Side-chain replacements in a nanobody modelled against toxin ParE1

The target is toxin ParE1 from Flavobacterium sp. J372, a member of the ParE family of bacterial toxin–antitoxin proteins. The site comprises its N-terminal segment and an adjoining helical surface that mixes acidic and hydrophobic residues.

Target sequence: MQYIISEKATEDLEQIWQYTYLQWSEHQADKYYSLLIQKIELIAQNAAIGRRMDDIKEGYRYLTVGSHIIFYKNSEDEAVTIIRILHQRMDIPNRLKDG

The binder is a nanobody (VHH) of 126 residues, numbered sequentially along the chain rather than by an antibody scheme.

Starting design: EVQLVESGGGLVQPGGSLRLSCAASGRSIRFFSTAWFRQAPGQEREFVAGINLVGGSTLYADSVRGRFTNSRDNSKNTLYLQMNSLRAEDTAVYYCAAMHRGTKNGPFDEENVNYWGQGTLVTVSS

This is the structural model for those sequences.
């Protein structure tokens, strides 16, 4: 199954990479980025792996990786769409609503 | 926004080699799936080679496998296509491309491309 990373999720990945680079190193930033992509690939293999969150956003699921949460949904073309990748301490309902 | 600029095209004899470069700016290419496409006169644009988001997997069209090597240098924000054992059928305008869609297996579809370069002409002729 294919995956689509939304523009907002791409921006999220860029910000996570930049933060990790500043706190640690380019090597650590690349490693963490690779881990996030590996989990996205796992989600694409089995979209049911994440927990449902229909009570907050209908049709969405999430999977926790490190300090971040990957939010995703199934798309009509049999792809998984990665909607956002947010730090677990963020205002999740507000961030998902705003985009 | 990502801007892509190809270079390195030219005239080469059959059996020769060329190396194409695609310089990216605006955003880092490490966050995109990247690919080379080509379009010969009177033909539809076709996939040549691609690298998924993490850069660990490279796919090649059957017509170029074993002759072309696709690579990416994230520190220089640049894609490369080393083309060896060139044939007349490789004559085309070569385009680099960046996209948000990741693929596990299979070819990159041009309809999913978010950013295109302007192209660089490769002519293989004796």
């Amino acid at each position: 199954m294919q995956y689509i990373i939304s523009e907002k999720a791409t921006e999220d990945l860029e910000q996570i990479w930049q933060y990790t680079y500043l706190q640690w190193s380019e090597h650590q930033a690349d490693k963490y980025y690779s881990l996030l992509i590996q989990k996205i690939e796992l989600i694409a293999q089995n979209a049911a792996i994440g927990r449902r969150m229909d009570d907050i956003k209908e049709g969405y699921r999430y999977l926790t990786v490190g300090s971040h949460i990957i939010f995703y949904k199934n798309s009509e073309d049999e792809a998984v769409t990665i909607i956002r990748i947010l730090h677990q301490r963020m205002d999740i309902p507000n961030r998902l609503k705003d985009g | 926004e990502v801007q892509l600029v190809e270079s390195g095209g030219g005239l080469v004899q059959p059996g020769g080699s060329l190396r194409l470069s695609c310089a990216a700016s605006g955003r880092s290419i490490r966050f995109f799936s990247t690919a080379w496409f080509r379009q010969a006169p009177g033909q539809e644009r076709e996939f040549v080679a691609g690298i998924n988001l993490v850069g660990g997997s490279t796919l090649y069209a059957d017509s170029v496998r074993g002759r072309f090597t696709n690579s990416r240098d994230n520190s220089k924000n640049t894609l490369y296509l080393q083309m060896n054992s060139l044939r007349a059928e490789d004559t085309a305008v070569y385009y680099c491309a960046a996209m948000h869609r990741g693929t596990k297996n299979g070819p990159f579809d041009e309809e999913n491309v978010n950013y295109w370069g302007q192209g660089t002409l490769v002519t293989v002729s004796s």

All structures and binding outcomes described here are computed predictions, not measurements. Each variant is made from, and compared with, the best design so far, called the reference. Replacements always refer to the binder.

In the starting model, CDR1 lies against the target's helices, CDR2 meets a hydrophobic patch formed by target Tyr3, Ile5 and Ile37, and CDR3 runs along the N-terminal segment.

1. Carrying R30P, F31W and R101F, the binder is predicted to interact with the target far more weakly than the reference does. In the reference, Arg30 of CDR1 packs on target Trp17, forms salt bridges with Glu26 and Asp30, and makes a backbone hydrogen bond to Tyr33. Its neighbour Phe31 lies against target Leu13, Glu14, Trp17 and Tyr33. In CDR3, Arg101 hydrogen-bonds to target Gln2, rests on Ile4 and pairs with Asp77. The variant has no reliable bound model. Lost charges, a backbone constrained by proline and the larger tryptophan ring could each contribute.

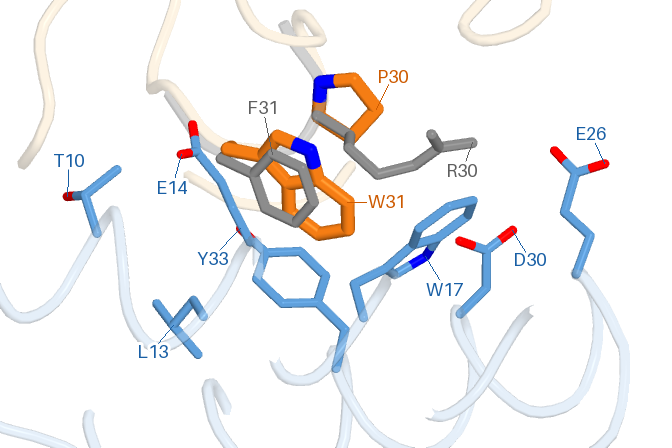
F31W and R30P, laid onto the reference pose near target Leu13, Trp17, Glu26 and Tyr33, with old side chains in gray, new ones in orange and target residues in blue. Each close-up shows one of several predicted models, with close polar atoms joined by dashes; the text counts only contacts that most of the models share.

2. Against the reference, the combination of R101L and T103R likely loses on binding. Leucine cannot reproduce the polar contacts of Arg101 with target Gln2 and Asp77. Further along CDR3, a long cation takes the place of the compact Thr103, which rests on Gln2. The complex is not modelled with confidence, and the two effects cannot be separated.

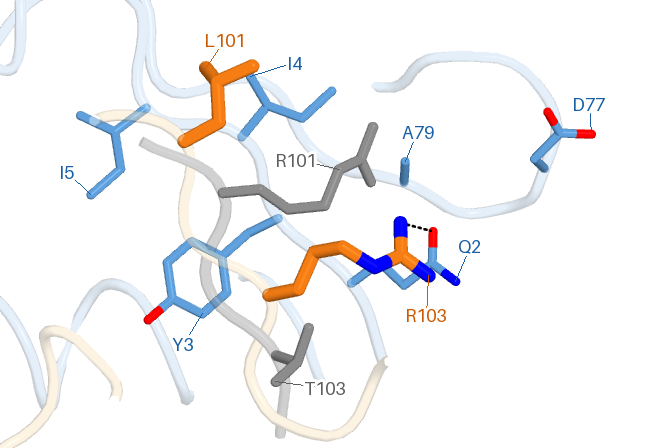
R101L and T103R with target Gln2, Tyr3, Ile4 and Asp77.

3. The predicted verdict on R30S is greatly reduced binding. No dependable pose emerges, and this time a single replacement is responsible. Serine is uncharged and too short to cover target Trp17 or reach Glu26 and Asp30. Arginine probably suits the position because its long stem can lie on the aromatic ring while its charged tip meets the acidic residues.

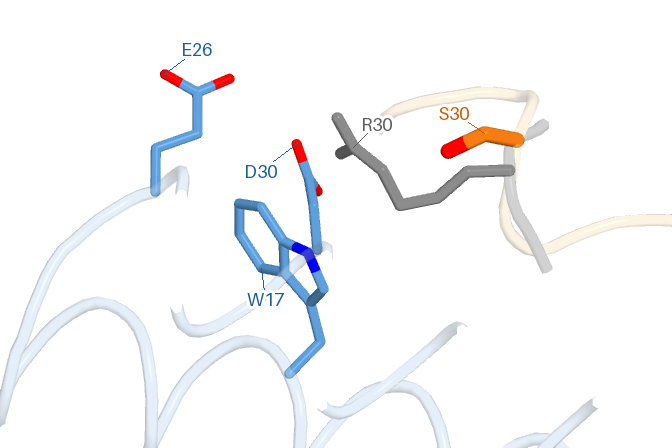
R30S with target Trp17, Glu26 and Asp30.

4. With R30E, F31R and R101M, the modelled interaction is much weaker than that of the reference. Glutamate brings a negative charge to a position that faces target Glu26 and Asp30, while arginine brings a charge to the largely hydrophobic seat of Phe31. Methionine removes the salt bridge to target Asp77. These are plausible mismatches, but the pose is too uncertain to show which matters most.

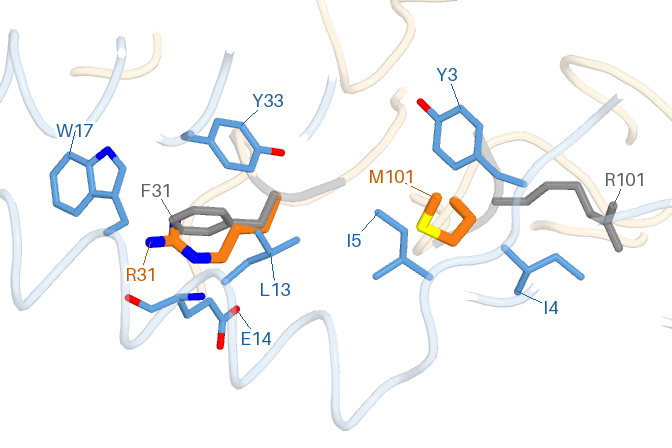
R101M and F31R, laid onto the reference pose near target Ile4, Leu13, Trp17 and Tyr33.

5. Set against the reference, R30W, F31N and R101T together likely lose heavily on binding. Tryptophan offers no charge to target Glu26 and Asp30, asparagine gives up the aromatic packing of Phe31, and threonine lacks the reach of Arg101. No trustworthy complex results. Every variant so far that lacks binder Arg30 fares very poorly, so these multiple replacements say little about positions 31 and 101 individually.

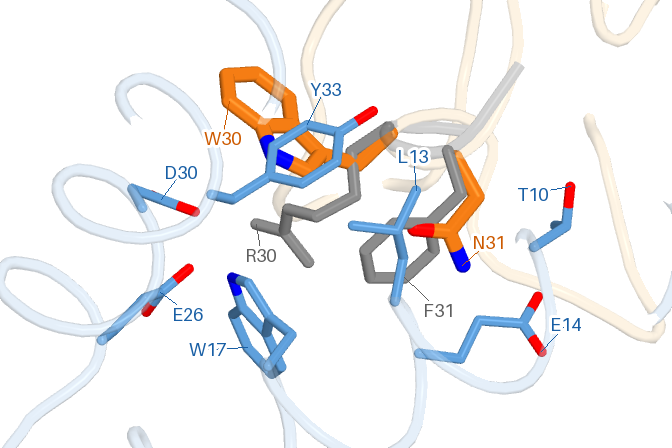
F31N and R30W, laid onto the reference pose near target Leu13, Trp17, Glu26 and Asp30.

6. For G102L, the computed verdict is sharply reduced binding. Gly102 in CDR3 forms a main-chain hydrogen bond with the backbone of target Tyr3, and with leucine the binder finds no well-defined placement. Glycine probably permits a close approach, or a backbone conformation, that a bulky side chain prevents.

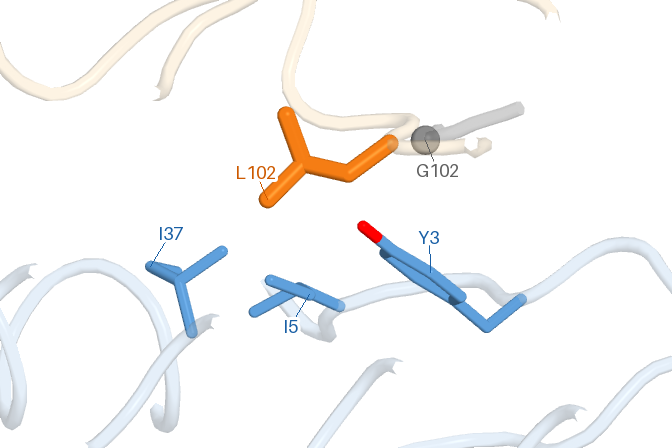
G102L with target Tyr3, Ile5 and Ile37.

7. Carrying F32L and L53I, the binder forms a far weaker predicted interaction than the reference. Phe32 in CDR1 only grazes target Glu14, whereas Leu53 in CDR2 sits on Tyr3, Ile5 and Ile37. Both replacements stay hydrophobic, yet the bound arrangement becomes uncertain. Branching nearer the backbone may spoil the fit at position 53, or the Phe32 ring may support the loop's shape.

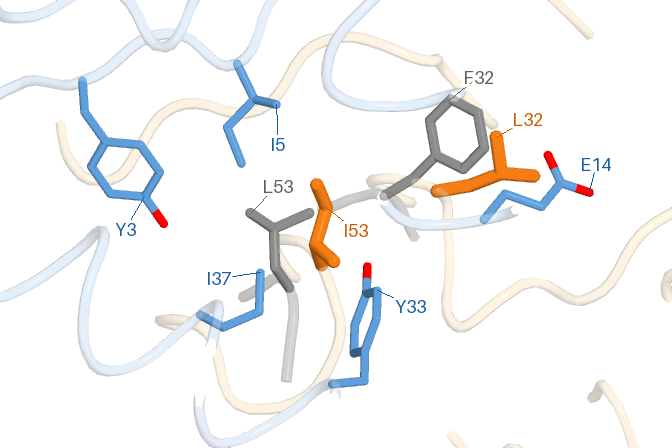
L53I and F32L with target Tyr3, Ile5, Glu14 and Ile37.

8. Against the reference, R101Y likely wins on binding by a wide margin. Tyr101 keeps the hydrogen bond to target Gln2 and now packs on that residue, while giving up the contacts with Ile4 and Asp77. In CDR2, Val54 gains a backbone hydrogen bond to target Tyr3 and packing on Tyr3 and Ile40. Binder Leu53 stops packing on Tyr3, and Arg30 loses its salt bridge to target Asp30. Tyrosine may suit the N-terminal segment by combining a flat surface with hydrogen bonding, although the contacts do not fully account for so large a gain. This variant becomes the reference.

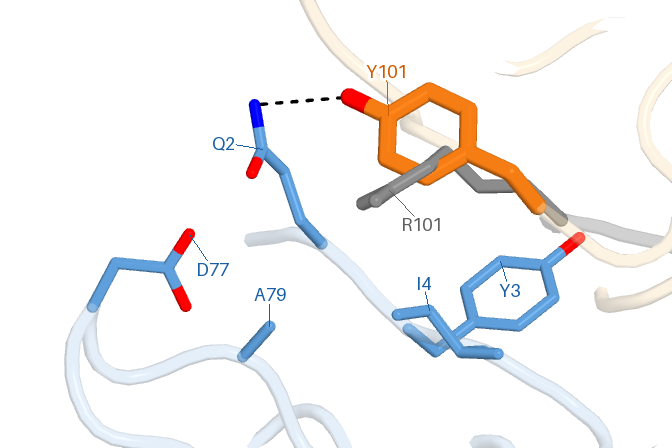
R101Y with target Gln2, Tyr3, Ile4 and Asp77.

9. The verdict on L53F, K104R and N112D is improved binding in the model. Phe53 packs on target Tyr3 as well as Ile5 and Ile37, in place of the backbone hydrogen bond that Leu53 makes to Tyr3 in the reference. In CDR3, Arg104 bonds backbone to backbone with target Met1, on which Lys104 only packs, and Asp112 comes to the edge of Gln2. Binder Arg30 regains target Asp30 and Tyr101 reaches Ile4, while Val54 loses its recently acquired contacts. Fuller coverage of the hydrophobic patch is a reasonable explanation, but no replacement is tested alone. All three are carried forward.

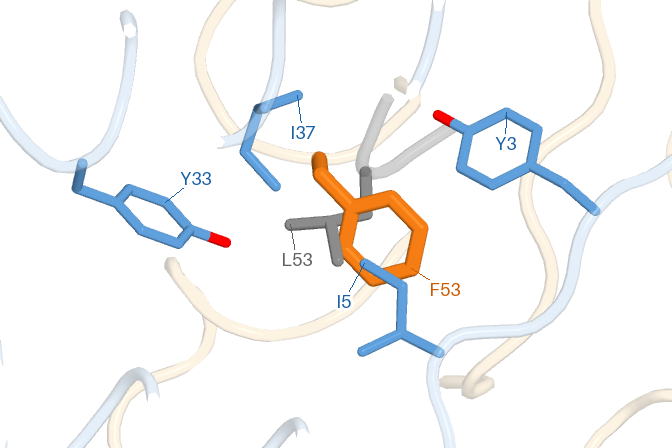
L53F with target Tyr3, Ile5, Tyr33 and Ile37.

10. With R27N and G55A, the binder is expected to interact much more weakly than the reference. Arg27 in CDR1 forms salt bridges with target Glu7 and Glu14, which a short, neutral asparagine cannot make. Gly55 has no stable target contact, but alanine could restrict the CDR2 backbone. The variant cannot be placed reliably, leaving both explanations open.

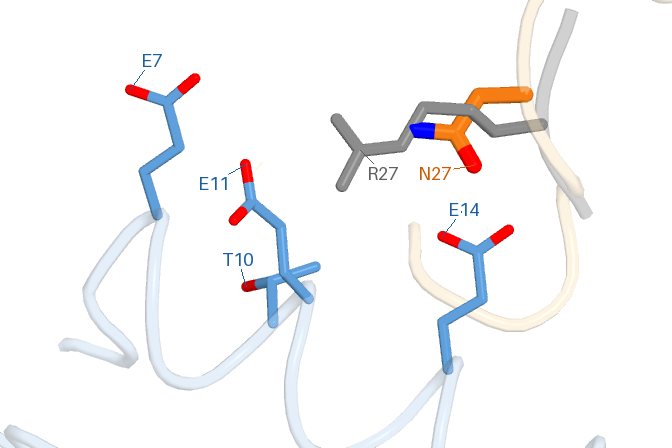
R27N with target Glu7, Thr10, Glu11 and Glu14.

11. Compared with the reference, the set R27Y, F53W and T103I likely loses badly on binding. Tyrosine removes the positive charge facing target Glu7 and Glu14, and tryptophan may be too large for the patch that Phe53 covers. Isoleucine eliminates the hydroxyl of Thr103, which lightly brushes target Met1, Gln2 and Tyr3. With no credible pose, the loss cannot be assigned to any one of them.

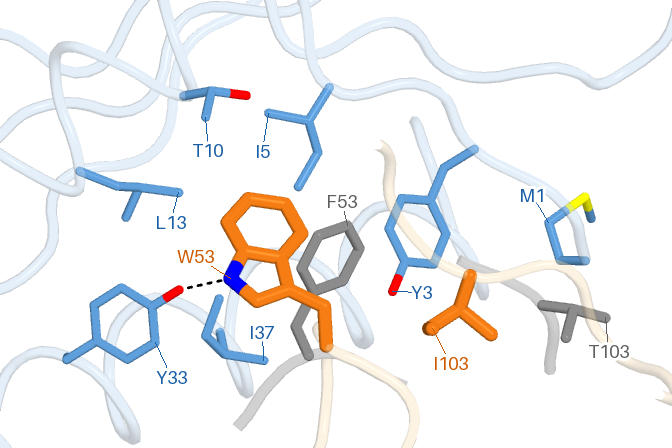
F53W and T103I with target Met1, Tyr3, Ile5 and Ile37.

12. The modelled verdict on R104F is greatly reduced binding. Phe104 retains the main-chain bond to target Met1 and adds packing on Met1, Tyr3, Glu41, Ala44 and Gln45. However, binder His100 loses a hydrogen bond to the backbone of target Ile5. The ring may shift CDR3, or a positive charge may be preferable near target Glu41. The contacts alone do not explain the size of the drop, and more packing does not guarantee a better prediction.

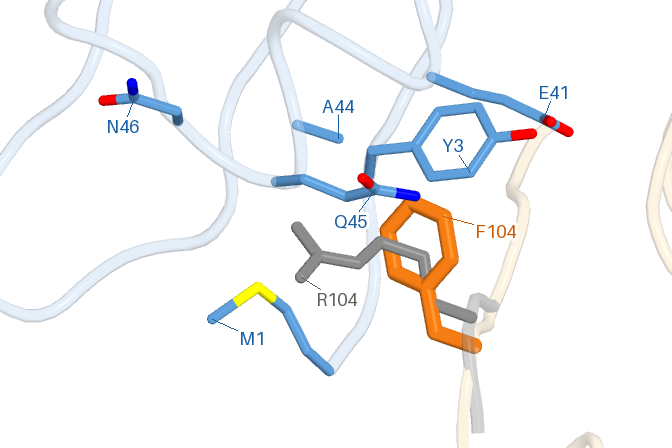
R104F with target Met1, Tyr3, Glu41, Ala44 and Gln45.

13. Carrying D109I, the binder forms a predicted interaction that roughly matches that of the reference. Neither aspartate nor isoleucine at this CDR3 position contacts the target consistently, which probably explains the tolerance of so different a side chain. Binder Phe32 gains packing on target Thr10 without evident benefit. The replacement is not kept.

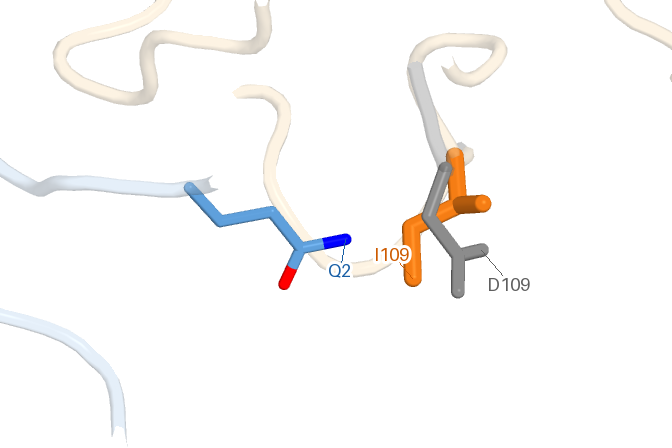
D109I with target Gln2.

14. Against the reference, the pair G56D and N105D likely wins on binding. Asp105 in CDR3 hydrogen-bonds to the backbone of target Met1, whereas Asn105 has no lasting contact. Position 56 in CDR2 lacks steady contact both before and after. Binder Phe32 gains packing on target Thr10, and Tyr101 loses Ile4. A carboxylate is a natural partner for the amino terminus of the modelled chain, but an indirect contribution from Asp56 cannot be excluded. Both replacements enter the reference.

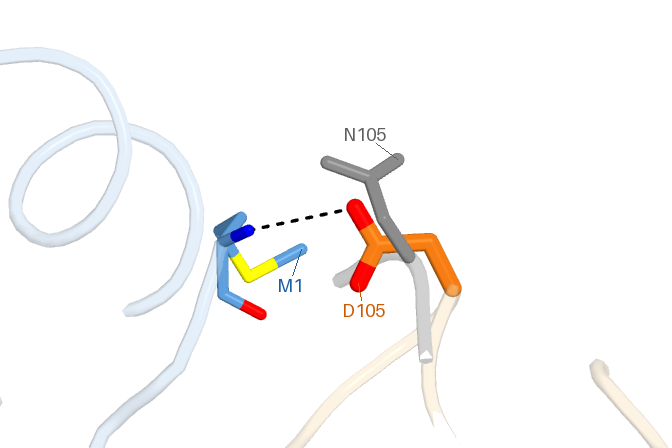
N105D with target Met1.

15. The predicted verdict on H100L is reduced binding. Leu100 preserves the main-chain pairing with target Ile5 and the packing on Glu7 and Thr10. It loses the hydrogen bonds that the His100 side chain makes to Glu7, Thr10 and the Ile5 backbone. A new bond from binder Tyr115 to target Glu7 evidently does not compensate. This part of CDR3 appears to need a polar ring's hydrogen bonding as well as its bulk.

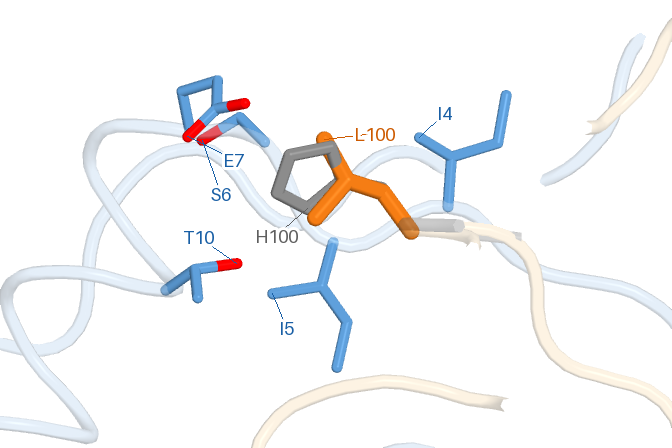
H100L with target Ile5, Ser6, Glu7 and Thr10.

16. With R27K, the computed interaction is weaker than that of the reference. Lysine keeps the positive charge but only skims target Glu7 and Glu11, and the salt bridges to Glu7 and Glu14 disappear. Binder His100 also loses its hydrogen bond to Glu7, and Phe32 its packing on Thr10. Charge alone therefore seems insufficient, perhaps because arginine's longer, broader end is needed to span the glutamates.

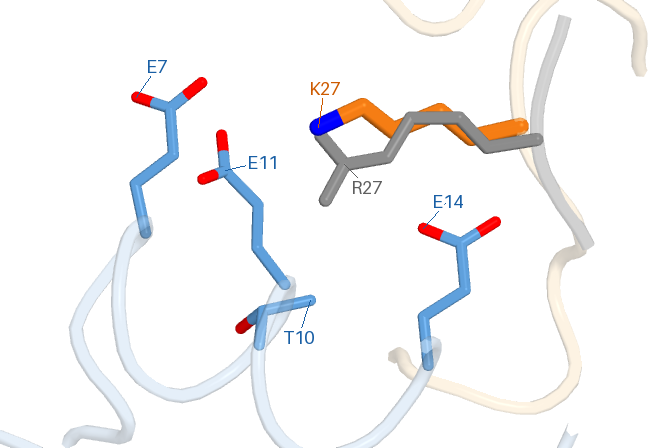
R27K with target Glu7, Thr10, Glu11 and Glu14.

17. Relative to the reference, R27F with F53Y likely loses on binding. Phe27 has no sustained target contact, and binder His100 again loses its bond to target Glu7. Tyr53 covers target Tyr3, Ile5 and Ile37 as phenylalanine does, while binder Asn52 gains hydrogen bonds to Tyr3 and Glu41. Loss of the Arg27 salt bridges would fit the result with lysine, but the effect of Tyr53 is not isolated.

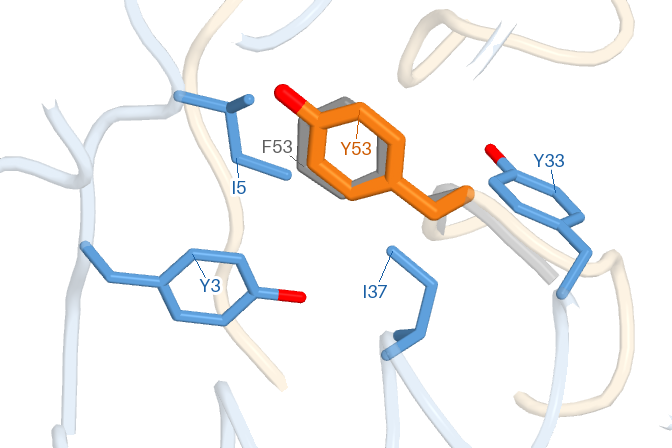
F53Y with target Tyr3, Ile5, Tyr33 and Ile37.

18. For F32L, N52Y and Y101S, the expected verdict is severely reduced binding. In the reference, Phe32 rests on target Thr10, Asn52 lies at the fringe of Glu41, and Tyr101 both packs on and hydrogen-bonds to Gln2. No convincing pose remains. Serine removes the ring associated with the large predicted gain in variant 8, although crowding by Tyr52 or the smaller Leu32 could also matter.

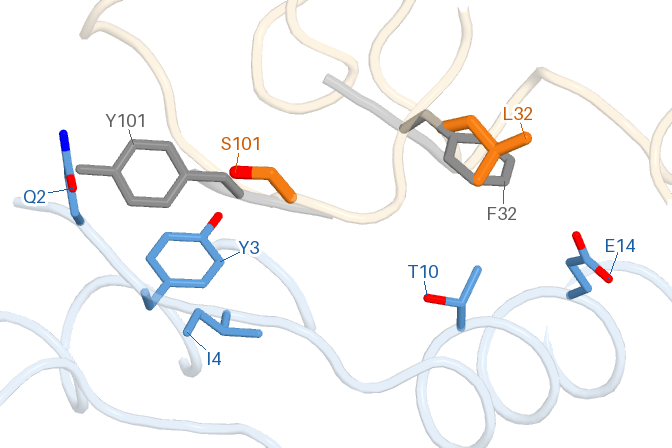
Y101S and F32L with target Gln2, Tyr3, Thr10 and Glu14.

The best design overall is variant 14, which carries L53F, G56D, R101Y, K104R, N105D and N112D. It is predicted to bind far better than the starting design, and its interface is modelled with confidence.

Final design: EVQLVESGGGLVQPGGSLRLSCAASGRSIRFFSTAWFRQAPGQEREFVAGINFVGDSTLYADSVRGRFTNSRDNSKNTLYLQMNSLRAEDTAVYYCAAMHYGTRDGPFDEEDVNYWGQGTLVTVSS

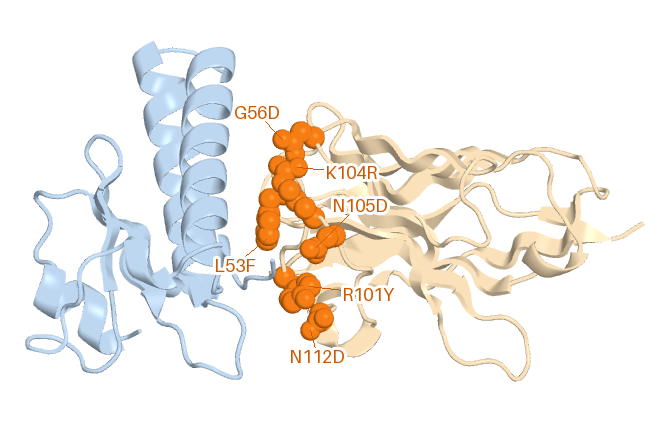
The final complex, with the target in pale blue, the binder in pale orange and side chains that differ from the starting design as orange spheres.

On the target's acidic helical surface, the predictions favor arginine at two CDR1 positions: Arg27 facing Glu7 and Glu14, and Arg30 lying over Trp17 toward Glu26 and Asp30. The hydrophobic surface is covered by binder Phe31, against target Leu13, Trp17 and Tyr33, and by Phe53, against Tyr3, Ile5 and Ile37. These phenylalanines, like Phe32, are changed only alongside other residues, so their individual importance is less certain.

Along the N-terminal segment, the predictions favor a CDR3 that follows the target backbone closely. Binder His100 supplies hydrogen bonds to target Ile5, Glu7 and Thr10, Tyr101 offers an aromatic, polar partner to Gln2, and Gly102 pairs with the Tyr3 backbone. In the final model, binder Thr103 and Asp105 bond to the backbone of target Met1, and Arg104 forms a salt bridge with Glu41. The predictions argue against replacing either CDR1 arginine, even with lysine at position 27, and against placing large hydrophobic side chains at positions 100, 102 or 104.